# Designing a Nanobody Against a Bacterial Xylanase, One Substitution at a Time

The target is a 1,4-beta-xylanase from Bacillota, one of the enzymes that cut xylan, a major plant cell-wall polysaccharide. The sequence used here may be one domain of it. The binder is a nanobody, a single antibody domain that reaches its target mainly through three loops, CDR1, CDR2 and CDR3.

Target sequence: MPYLFVHFREKATPDGEQVYFGLSRDAFHWEQVNGGRPVLWAYYGDKGVRDHTVTRSADGKKFYILSTDLSLCYGMRSQYHGSWDEIGRKGSHFLSLWESEDLVHWTEQRLIPVGTERLGCCWAPDILAEKDGSFLLHWSSPVVDDDYAKKRIFCRRTRDFANFRRADAEFSFPYGFKHGTILKITDEEYERIHSFDFAAEEQGSPC

Starting nanobody: EVQLVESGGGVVQPGGSLRLSCVASRIDISKTVMAWYRQTPGNQRDWLATIQRKGELNYADSVKGRFTVSRDNAKNTVYLQMNSLRPEDTALYYCRDFKTNYWGQGTLVTVSS

Structure prediction before any mutation:
């Protein structure tokens, strides 16, 4: 089963923080796509993208790339003043979205308005496709309430990436949850994880 | 240099309507993403509405159903139709171009009984 890797690069040039593809037949040996050049470009917003996620729709007919709207190339010497704290405070309230039916012909970049005035930067997104054809989007943001000290997970539900419903109150995340990926699992997989003694698998000292 | 000029602000009673305009120079609004924001004193600019390059519309929950964004490409102008205005809509209103990230100077809307 072949693999697609959707990634970005950290370069001090406009092409660095864009969408790159890699291909592999075995998940261990990877080839560049497009001669190692970006396959999609963020022309709007911060004009750079990071932290890409890619997903299929529930019916398998569409593909989505969702990314943090952030450019270090442009922003670090301007609105962010060389500071990750400034990125957290002032960063984009949008995520970048591309859609495709064949992984090669993509829509133009859409700026997805997920943030609010109470949030800083919206970053590290992921998408969970639901069986009913809806999507759960989640991302991390620091909040004004603690002077942007800690990131929280936020959620939106949508069917069309144009109309969103807030989902934050539908979820309860324990303290410490910050950034990650949500995977749908079977009931059997749930019970296996829930009952497993992970401490029993610890090795001794790594010396 | 890109210029965005907002106009159409003024004083209006609660329940009233206003139409704001944003005239763009040195950028083609049909080839970019445009948005409306507003700002009250001491606060960050709040996003209100976006029109994507291909015309898709997005609205903040606070204005959905009351505000409508549109554009006239021939006049290189973006509009914000504001209906059912409330005192909390009192703010300085800005448009923004997401290709160059320029902002206008703003137009003041005051909703007062």
């Amino acid at each position: 089963m072949p693999y697609l890797f959707v990634h970005f690069r950290e370069k001090a040039t406009p092409d660095g923080e864009q969408v790159y593809f890699g291909l592999s037949r075995d998940a261990f040996h990877w080839e560049q796509v497009n001669g190692g050049r970006p396959v999609l470009w963020a022309y709007y917003g911060d004009k750079g993208v990071r932290d890409h996620t890619v997903t299929r729709s529930a019916d398998g007919k569409k593909f989505y790339i969702l990314s943090t709207d952030l450019s270090l190339c442009y922003g670090m010497r301007s609105q962010y003043h060389g500071s990750w704290d400034e990125i957290g405070r002032k960063g984009s309230h949008f995520l970048s979205l591309w859609e495709s039916e064949d992984l090669v012909h993509w829509t133009e970049q859409r700026l997805i308005p997920v943030g609010t005035e109470r949030l800083g930067c919206c970053w590290a997104p992921d998408i969970l496709a639901e069986k009913d054809g809806s999507f759960l989007l989640h991302w991390s943001s620091p909040v004004v309430d603690d002077d942007y000290a800690k990131k929280r997970i936020f959620c939106r539900r949508t069917r069309d990436f144009a109309n969103f419903r807030r989902a934050d109150a539908e979820f309860s995340f324990p303290y410490g949850f910050k950034h990650g990926t949500i995977l749908k699992i079977t009931d059997e997989e749930y019970e296996r994880i829930h009952s497993f003694d992970f401490a029993a698998e610890e090795q001794g000292s790594p010396c | 240099e890109v210029q965005l000029v907002e106009s159409g602000g003024g004083v209006v009673q609660p329940g009233g309507s206003l139409r704001l305009s944003c005239v763009a120079s040195r950028i083609d609004i049909s080839k970019t993403v445009m948005a409306w924001y507003r700002q009250t004193p001491g606060n960050q600019r709040d996003w209100l509405a976006t029109i994507q390059r291909k015309g898709e519309l997005n609205y903040a929950d606070s204005v959905k159903g009351r505000f409508t964004v549109s554009r006239d490409n021939a006049k290189n102008t973006v509009y914000l139709q504001m209906n059912s205005l409330r005192p909390e809509d009192t703010a300085l209103y800005y448009c923004r171009d997401f290709k160059t990230n320029y902002w206008g100077q703003g137009t003041l809307v005051t909703v007062s009984s």

Residues are numbered sequentially along each chain, not by an antibody scheme.

The site on the target mixes strands and loops. Its greasy part includes F94, L111 and P113, with Y44 and G45 on a nearby loop. Charge surrounds this: R110 and R166 are positive, E108 and E117 negative. In the starting model, the binder's V33 (CDR1) and F98 (CDR3) cover the greasy part along with the framework residue W47, while R53 and E56 (CDR2) form salt bridges with the target's E108 and R110.

Every structure and every binding outcome below is computed, not measured, so each is a plausible prediction and no more. Each trial is compared with the parent, meaning the best design so far.

## Trial 1: L57F + N101I

Two substitutions arrive together. L57, in CDR2, only grazes the target's A162. N101, in CDR3, uses its side chain to hydrogen-bond to the backbone of the target's G45. Phenylalanine makes position 57 bulkier and aromatic; isoleucine makes position 101 purely greasy.

The L57F + N101I variant is predicted to be a weaker binder than the parent, so the starting design stays. The model does not settle on a reliable placement for either new residue. Isoleucine's side chain cannot hydrogen-bond, which may be part of the cost, but the trial cannot separate the two changes.

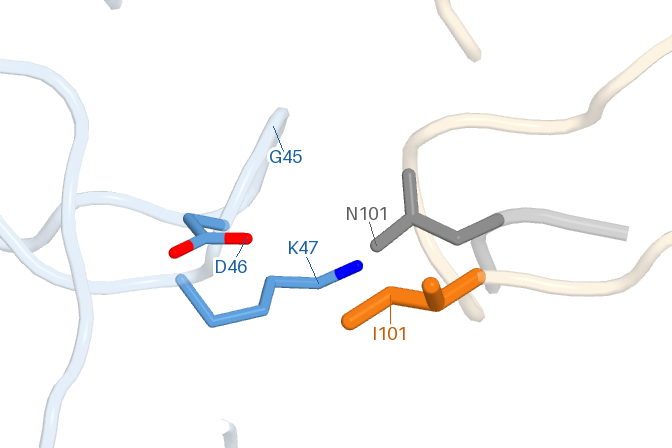
N101I near the target's G45, D46 and K47, with the old side chain in gray, the new one in orange and the target's residues in blue. Dashes in these pictures mark polar contacts in a single prediction; the text goes by what most predictions agree on, which may be fewer bonds.

## Trial 2: V33P

V33 sits in CDR1 and packs against the target's Y44 and L111. Proline is also nonpolar, but its side chain loops back onto the backbone as a rigid ring.

The predicted call on V33P is that it reduces binding, and the parent is kept. No dependable pose emerges, so the new contacts cannot be read. Since both residues are greasy, proline's rigidity is a likelier culprit than any change in polarity.

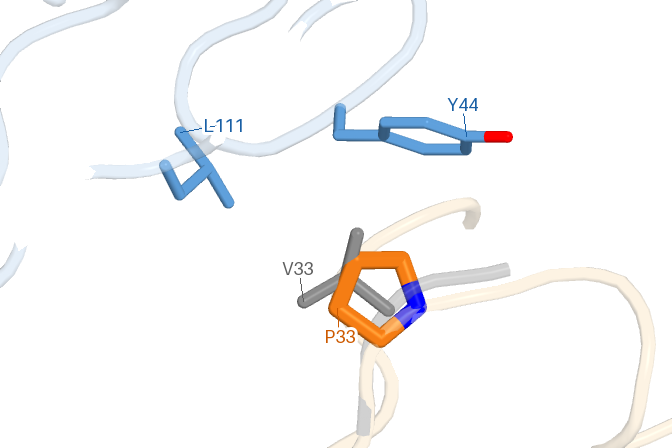
V33P, with the target's Y44 and L111.

## Trial 3: F98L

F98, in CDR3, lies against the target's G45, F94 and L111, and its backbone pairs with the backbone of G45. Leucine keeps the greasy character but gives up the aromatic ring.

There is reason to expect, from the prediction, that F98L makes binding to the target weaker. The parent is unchanged. The modelled position of L98 is too uncertain to interpret, though a smaller side chain without a ring probably covers this greasy patch less well.

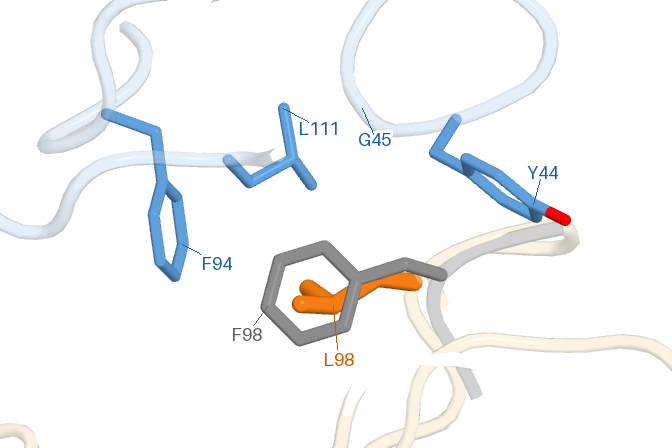
F98L, with the target's Y44, G45, F94 and L111.

## Trial 4: F98S

The same phenylalanine, with the same contacts to G45, F94 and L111, is now replaced by serine, which is small and polar.

When F98S is introduced into the parent, predicted binding is greatly weakened, and the substitution is dropped. Again the model offers no trustworthy contacts for the new residue. Serine has neither the size nor the greasiness to replace phenylalanine here, which plausibly accounts for the large loss.

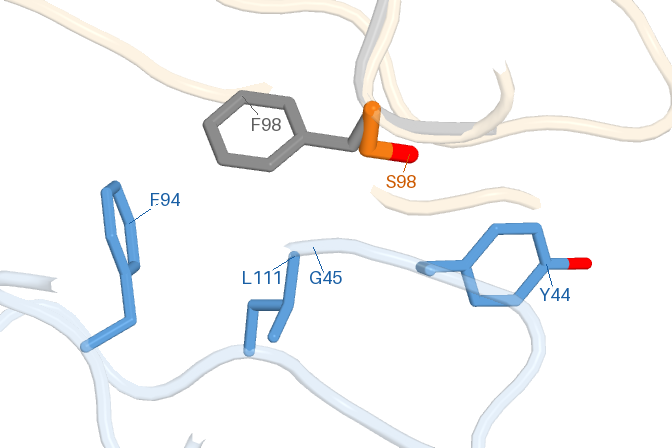
F98S, laid onto the earlier design's pose, with the target's Y44, G45, F94 and L111.

## Trial 5: T32P

T32 is V33's neighbor in CDR1 and makes only slight contact with the target's Y44. The substitution puts a proline there.

The T32P variant is, by prediction, a far weaker binder than the parent, which remains in place. The pose is not reliable enough to show what P32 touches. So little contact is at stake that lost packing is a poor explanation; the rigid proline may instead disturb the loop.

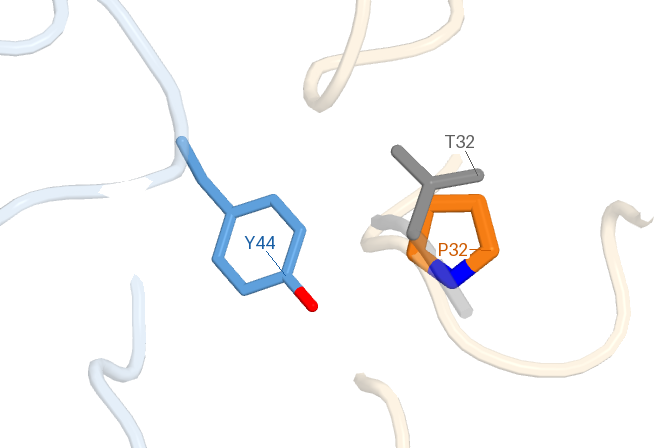
T32P, with the target's Y44.

## Trial 6: F98Y

Back at position 98, the parent's phenylalanine still packs on the target's G45, F94 and L111 and pairs with G45 through its backbone. Tyrosine keeps the aromatic ring and adds a hydroxyl group.

The predicted call on F98Y is a large reduction in binding, so F98 stays. The model cannot place Y98 with confidence. As the ring is retained, the added polar group is the natural suspect in such greasy surroundings.

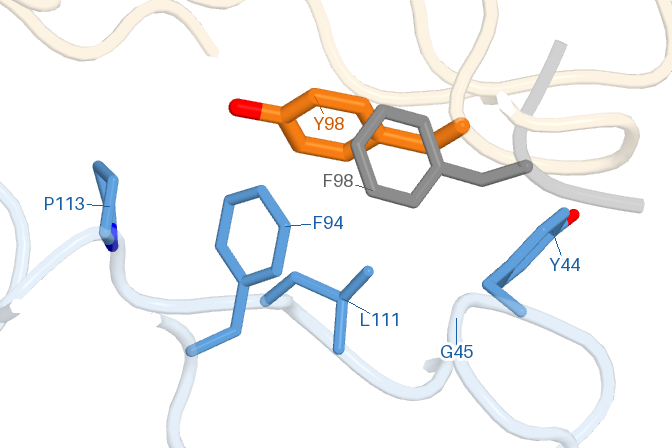
F98Y, with the target's Y44, G45, F94, L111 and P113.

## Trial 7: V33I

V33 still packs on the target's Y44 and L111. Isoleucine has the same branched, greasy character as valine, with one more carbon.

There is reason to expect that V33I makes binding stronger, according to the prediction, and the substitution is carried forward in a new parent. I33 touches the same two residues, Y44 and L111, while F98 no longer packs on G45. The extra carbon may simply fill the greasy contact better.

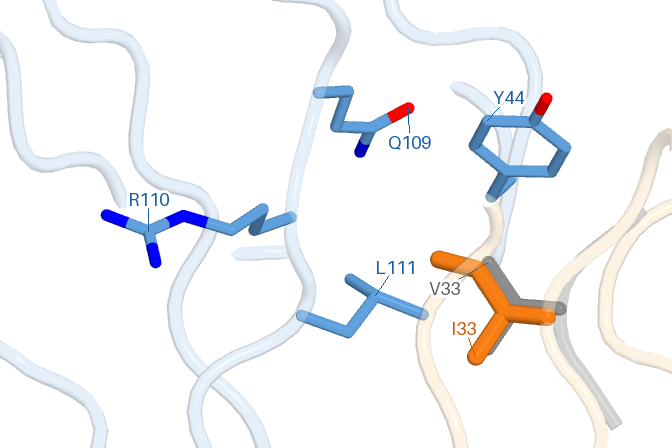
V33I, with the target's Y44, Q109, R110 and L111.

## Trial 8: N58Q + F98W

Two substitutions again. N58, in CDR2, packs on the target's P113 and hydrogen-bonds through its side chain to the backbone of A162. F98 packs on F94 and L111 and keeps its backbone pairing with G45. Glutamine is a longer relative of asparagine; tryptophan is a larger aromatic than phenylalanine.

When N58Q + F98W is introduced into the parent, predicted binding is weakened by a large margin. The parent, with I33, stands. Neither new residue has a well-defined modelled position. Tryptophan's extra bulk could be hard to fit, but N58Q may share the blame.

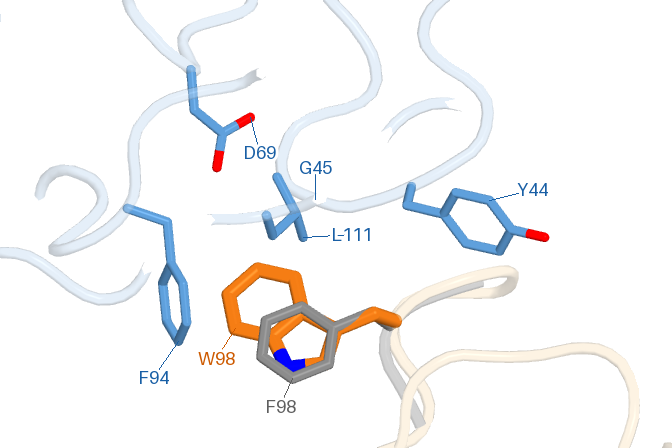
F98W, with the target's Y44, G45, D69, F94 and L111.

## Trial 9: T32D

T32 still only brushes the target's Y44. Aspartate replaces its neutral side chain with a negatively charged one.

The T32D variant is predicted to be a stronger binder than the parent, so D32 joins I33 in the new parent. The modelled contacts hardly change: D32 brushes Y44 just as threonine did. They do not explain the gain.

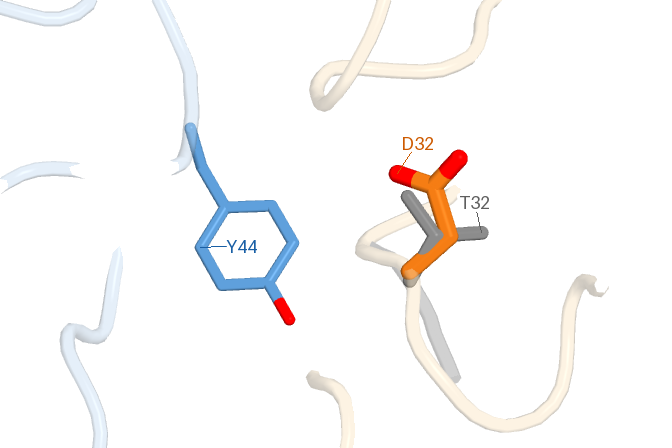
T32D, with the target's Y44.

## Trial 10: K99R

K99, in CDR3, packs on the target's Y44, and its backbone hydrogen-bonds to K47. Arginine keeps the positive charge on a larger head group.

The predicted call on K99R is reduced binding, and lysine stays. Yet R99 keeps both contacts, and the model even adds packing of the binder's D61 on R166 and of F98 on Y44. Nothing in these contacts accounts for the loss.

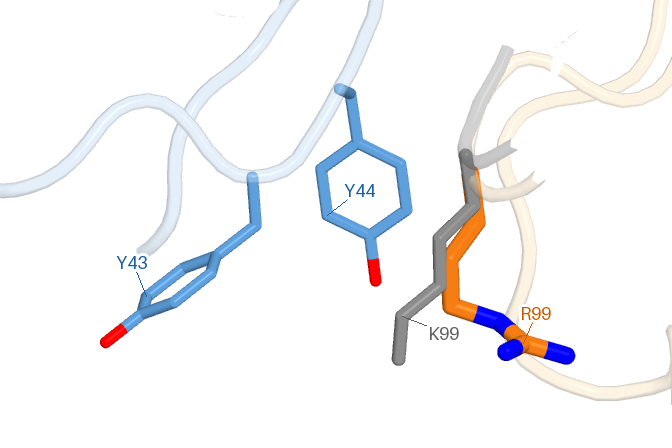
K99R, with the target's Y43 and Y44.

## Trial 11: E56Y

E56, in CDR2, packs on the target's R110 and forms a salt bridge with it. Tyrosine gives up the negative charge for a large aromatic ring.

There is reason to expect that E56Y makes binding stronger, as predicted, and Y56 enters the parent alongside I33 and D32. The salt bridge is gone, but Y56 still packs on R110, and F98 now also packs on Y44. An aromatic ring can rest well against arginine, which may make up for the lost charge pair.

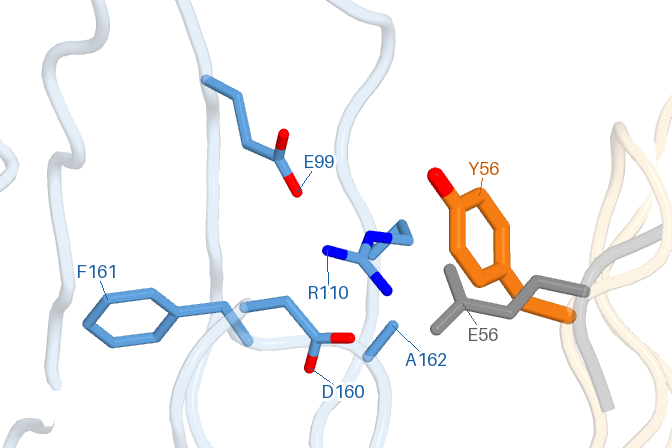
E56Y, with the target's E99, R110, D160, F161 and A162.

## Trial 12: G55P

G55 sits beside Y56 in CDR2 and has no steady contact with the target. Proline replaces the most flexible residue with the most rigid.

When G55P is introduced into the parent, predicted binding is left essentially unchanged, and the parent keeps its glycine. P55 makes no steady contact either. Elsewhere, D32 gains packing on Y44 and I33 on R110, while D46 loses packing on E117 and F98 on G45. These small shifts may roughly cancel.

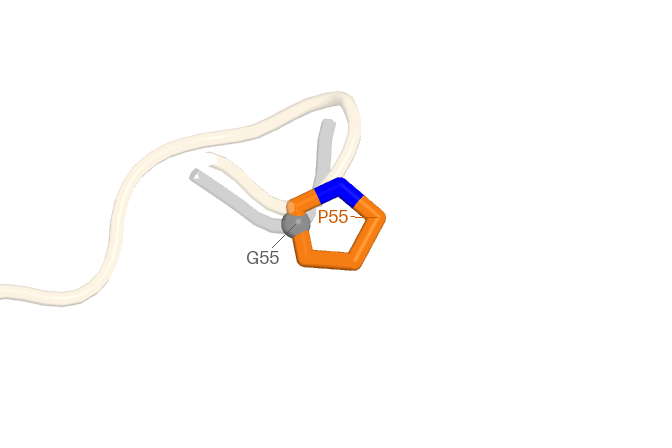
G55P, with no target residue close enough to be drawn.

## Trial 13: L57I + N58Y

Two neighbors in CDR2 change together. L57 has no steady contact in the parent, and N58 packs on the target's P113. Isoleucine is a modest reshaping of leucine, whereas tyrosine is a much larger, aromatic replacement for asparagine.

The L57I + N58Y variant is predicted to bind more strongly than the parent, and both substitutions are carried forward. I57 still has no steady contact. Y58 packs on P113, A162 and F164, and its side chain hydrogen-bonds to the backbone of F161. Elsewhere, T50 now packs on F94 and Y56 hydrogen-bonds to R110, while Q52 stops packing on R110. Tyrosine's larger surface is a reasonable explanation, but L57I was never tested alone.

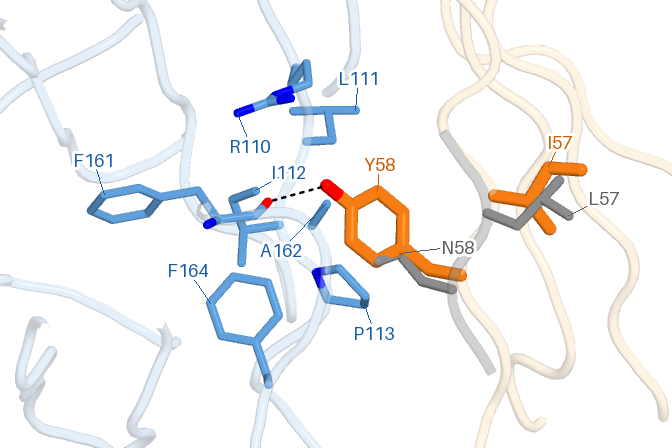
L57I + N58Y, with the target's R110, L111, I112, P113, F161, A162 and F164.

## Trial 14: K31N

K31, in CDR1, hydrogen-bonds to the target's Y44 through its backbone. Asparagine is shorter and uncharged.

The predicted call on K31N is weaker binding, so K31 is retained. N31 merely skims Y44, without the backbone bond, and T50 loses its packing on F94. There are gains too: D32 packs on Y44, Q44 hydrogen-bonds to Y148, and R53 hydrogen-bonds to Y44. The lost backbone bond may matter more than these, though the contacts alone do not settle it.

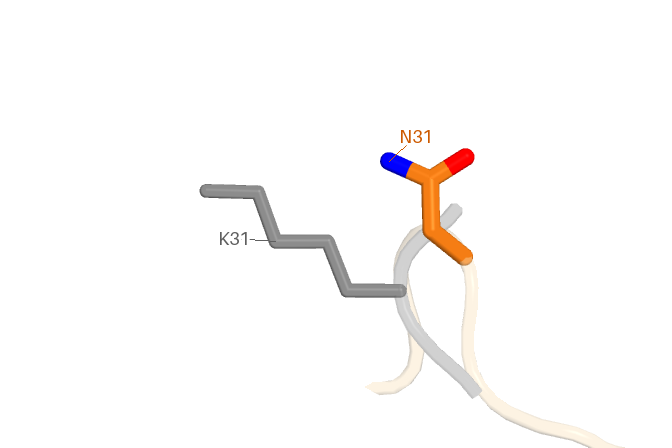
K31N, with no target residue close enough to be drawn.

## Trial 15: Y56V

Y56 now packs on the target's R110 and A162 and hydrogen-bonds to R110. Valine is smaller, with no ring and no polar group.

There is reason to expect that Y56V makes binding weaker, on the model's evidence, and tyrosine stays. V56 keeps only the packing on A162. Q52 and K54 pick up packing on R110 and E108, but T50 loses F94 and R53 loses its salt bridge with E108. Valine is probably too small and too nonpolar to engage R110 as tyrosine does.

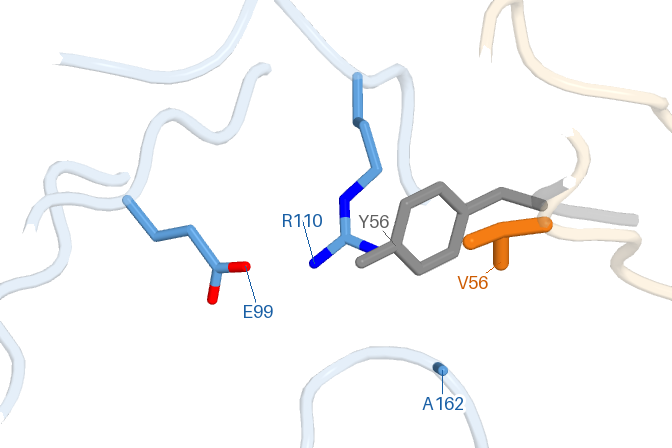
Y56V, with the target's E99, R110 and A162.

## Trial 16: K54D

K54, in CDR2, comes only lightly into contact with the target's E108. Aspartate reverses its charge.

When K54D is introduced into the parent, predicted binding is weakened, and K54 remains. D54 does form a salt bridge with R110, Q52 packs on R110, and R53 hydrogen-bonds to Y44. In exchange, Y56 loses its hydrogen bond to R110, T50 its packing on F94 and F98 its packing on Y44. Placing a negative charge near E108 may add to the cost.

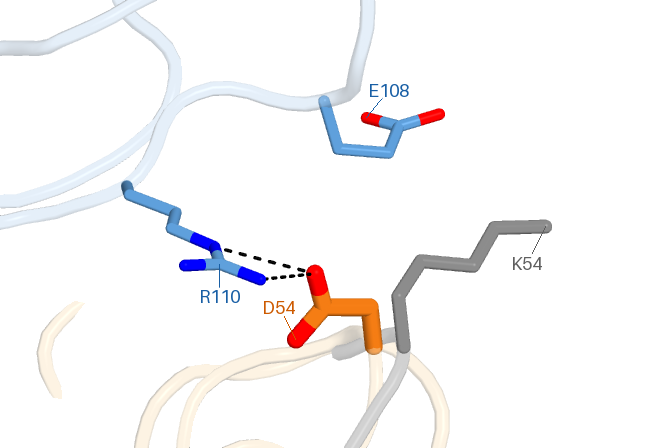
K54D, with the target's E108 and R110.

## The best design

The best design is the parent that emerged from trial 13. It carries T32D + V33I + E56Y + L57I + N58Y and is predicted to bind far better than the starting nanobody.

Final nanobody: EVQLVESGGGVVQPGGSLRLSCVASRIDISKDIMAWYRQTPGNQRDWLATIQRKGYIYYADSVKGRFTVSRDNAKNTVYLQMNSLRPEDTALYYCRDFKTNYWGQGTLVTVSS

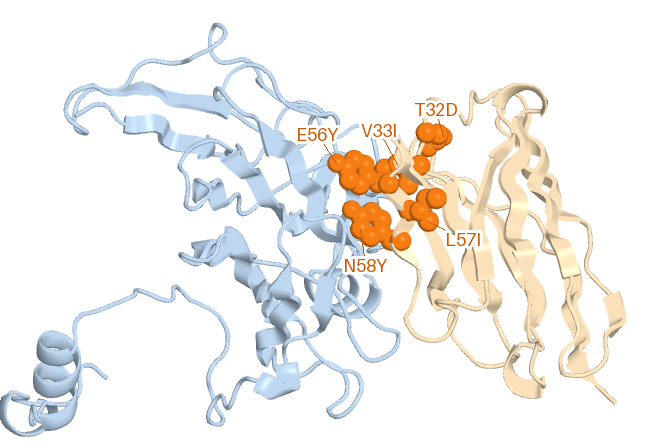
The whole final complex, with the target in pale blue, the binder in pale orange and the side chains that differ from the start as orange spheres.

## What this target wants from a binder

The predictions favor a greasy center. Position 98 should stay phenylalanine: leucine, serine and tyrosine all look worse there, and tryptophan fared badly too, though only alongside N58Q. Position 33 favors a branched, greasy side chain, with isoleucine ahead of valine and proline disfavored.

Around R110, position 56 favors tyrosine over both glutamate and valine, which suggests that a ring with a polar group suits this arginine better than charge or greasiness alone. Position 58 also appears to favor tyrosine, which reaches P113, A162 and F164, but that result came with L57I.

At the edges, the predictions favor keeping lysine at 31, 54 and 99, and aspartate over threonine at 32, though the contacts do not explain the preferences at 32 and 99. Asparagine at 101 is probably worth keeping for its bond to G45, with the caveat that N101I was tested only with L57F.

What to avoid, on this evidence, is proline in CDR1 at 32 or 33, a polar group at 98, and a new negative charge at 54. That last case carries a broader lesson: a new salt bridge does not guarantee a better predicted binder if other contacts are lost. Position 55, where proline changed little, looks more forgiving. W47 and R53 also hold modelled contacts in the final design, with F94 and P113 and with E108, but neither was varied, so their importance remains untested.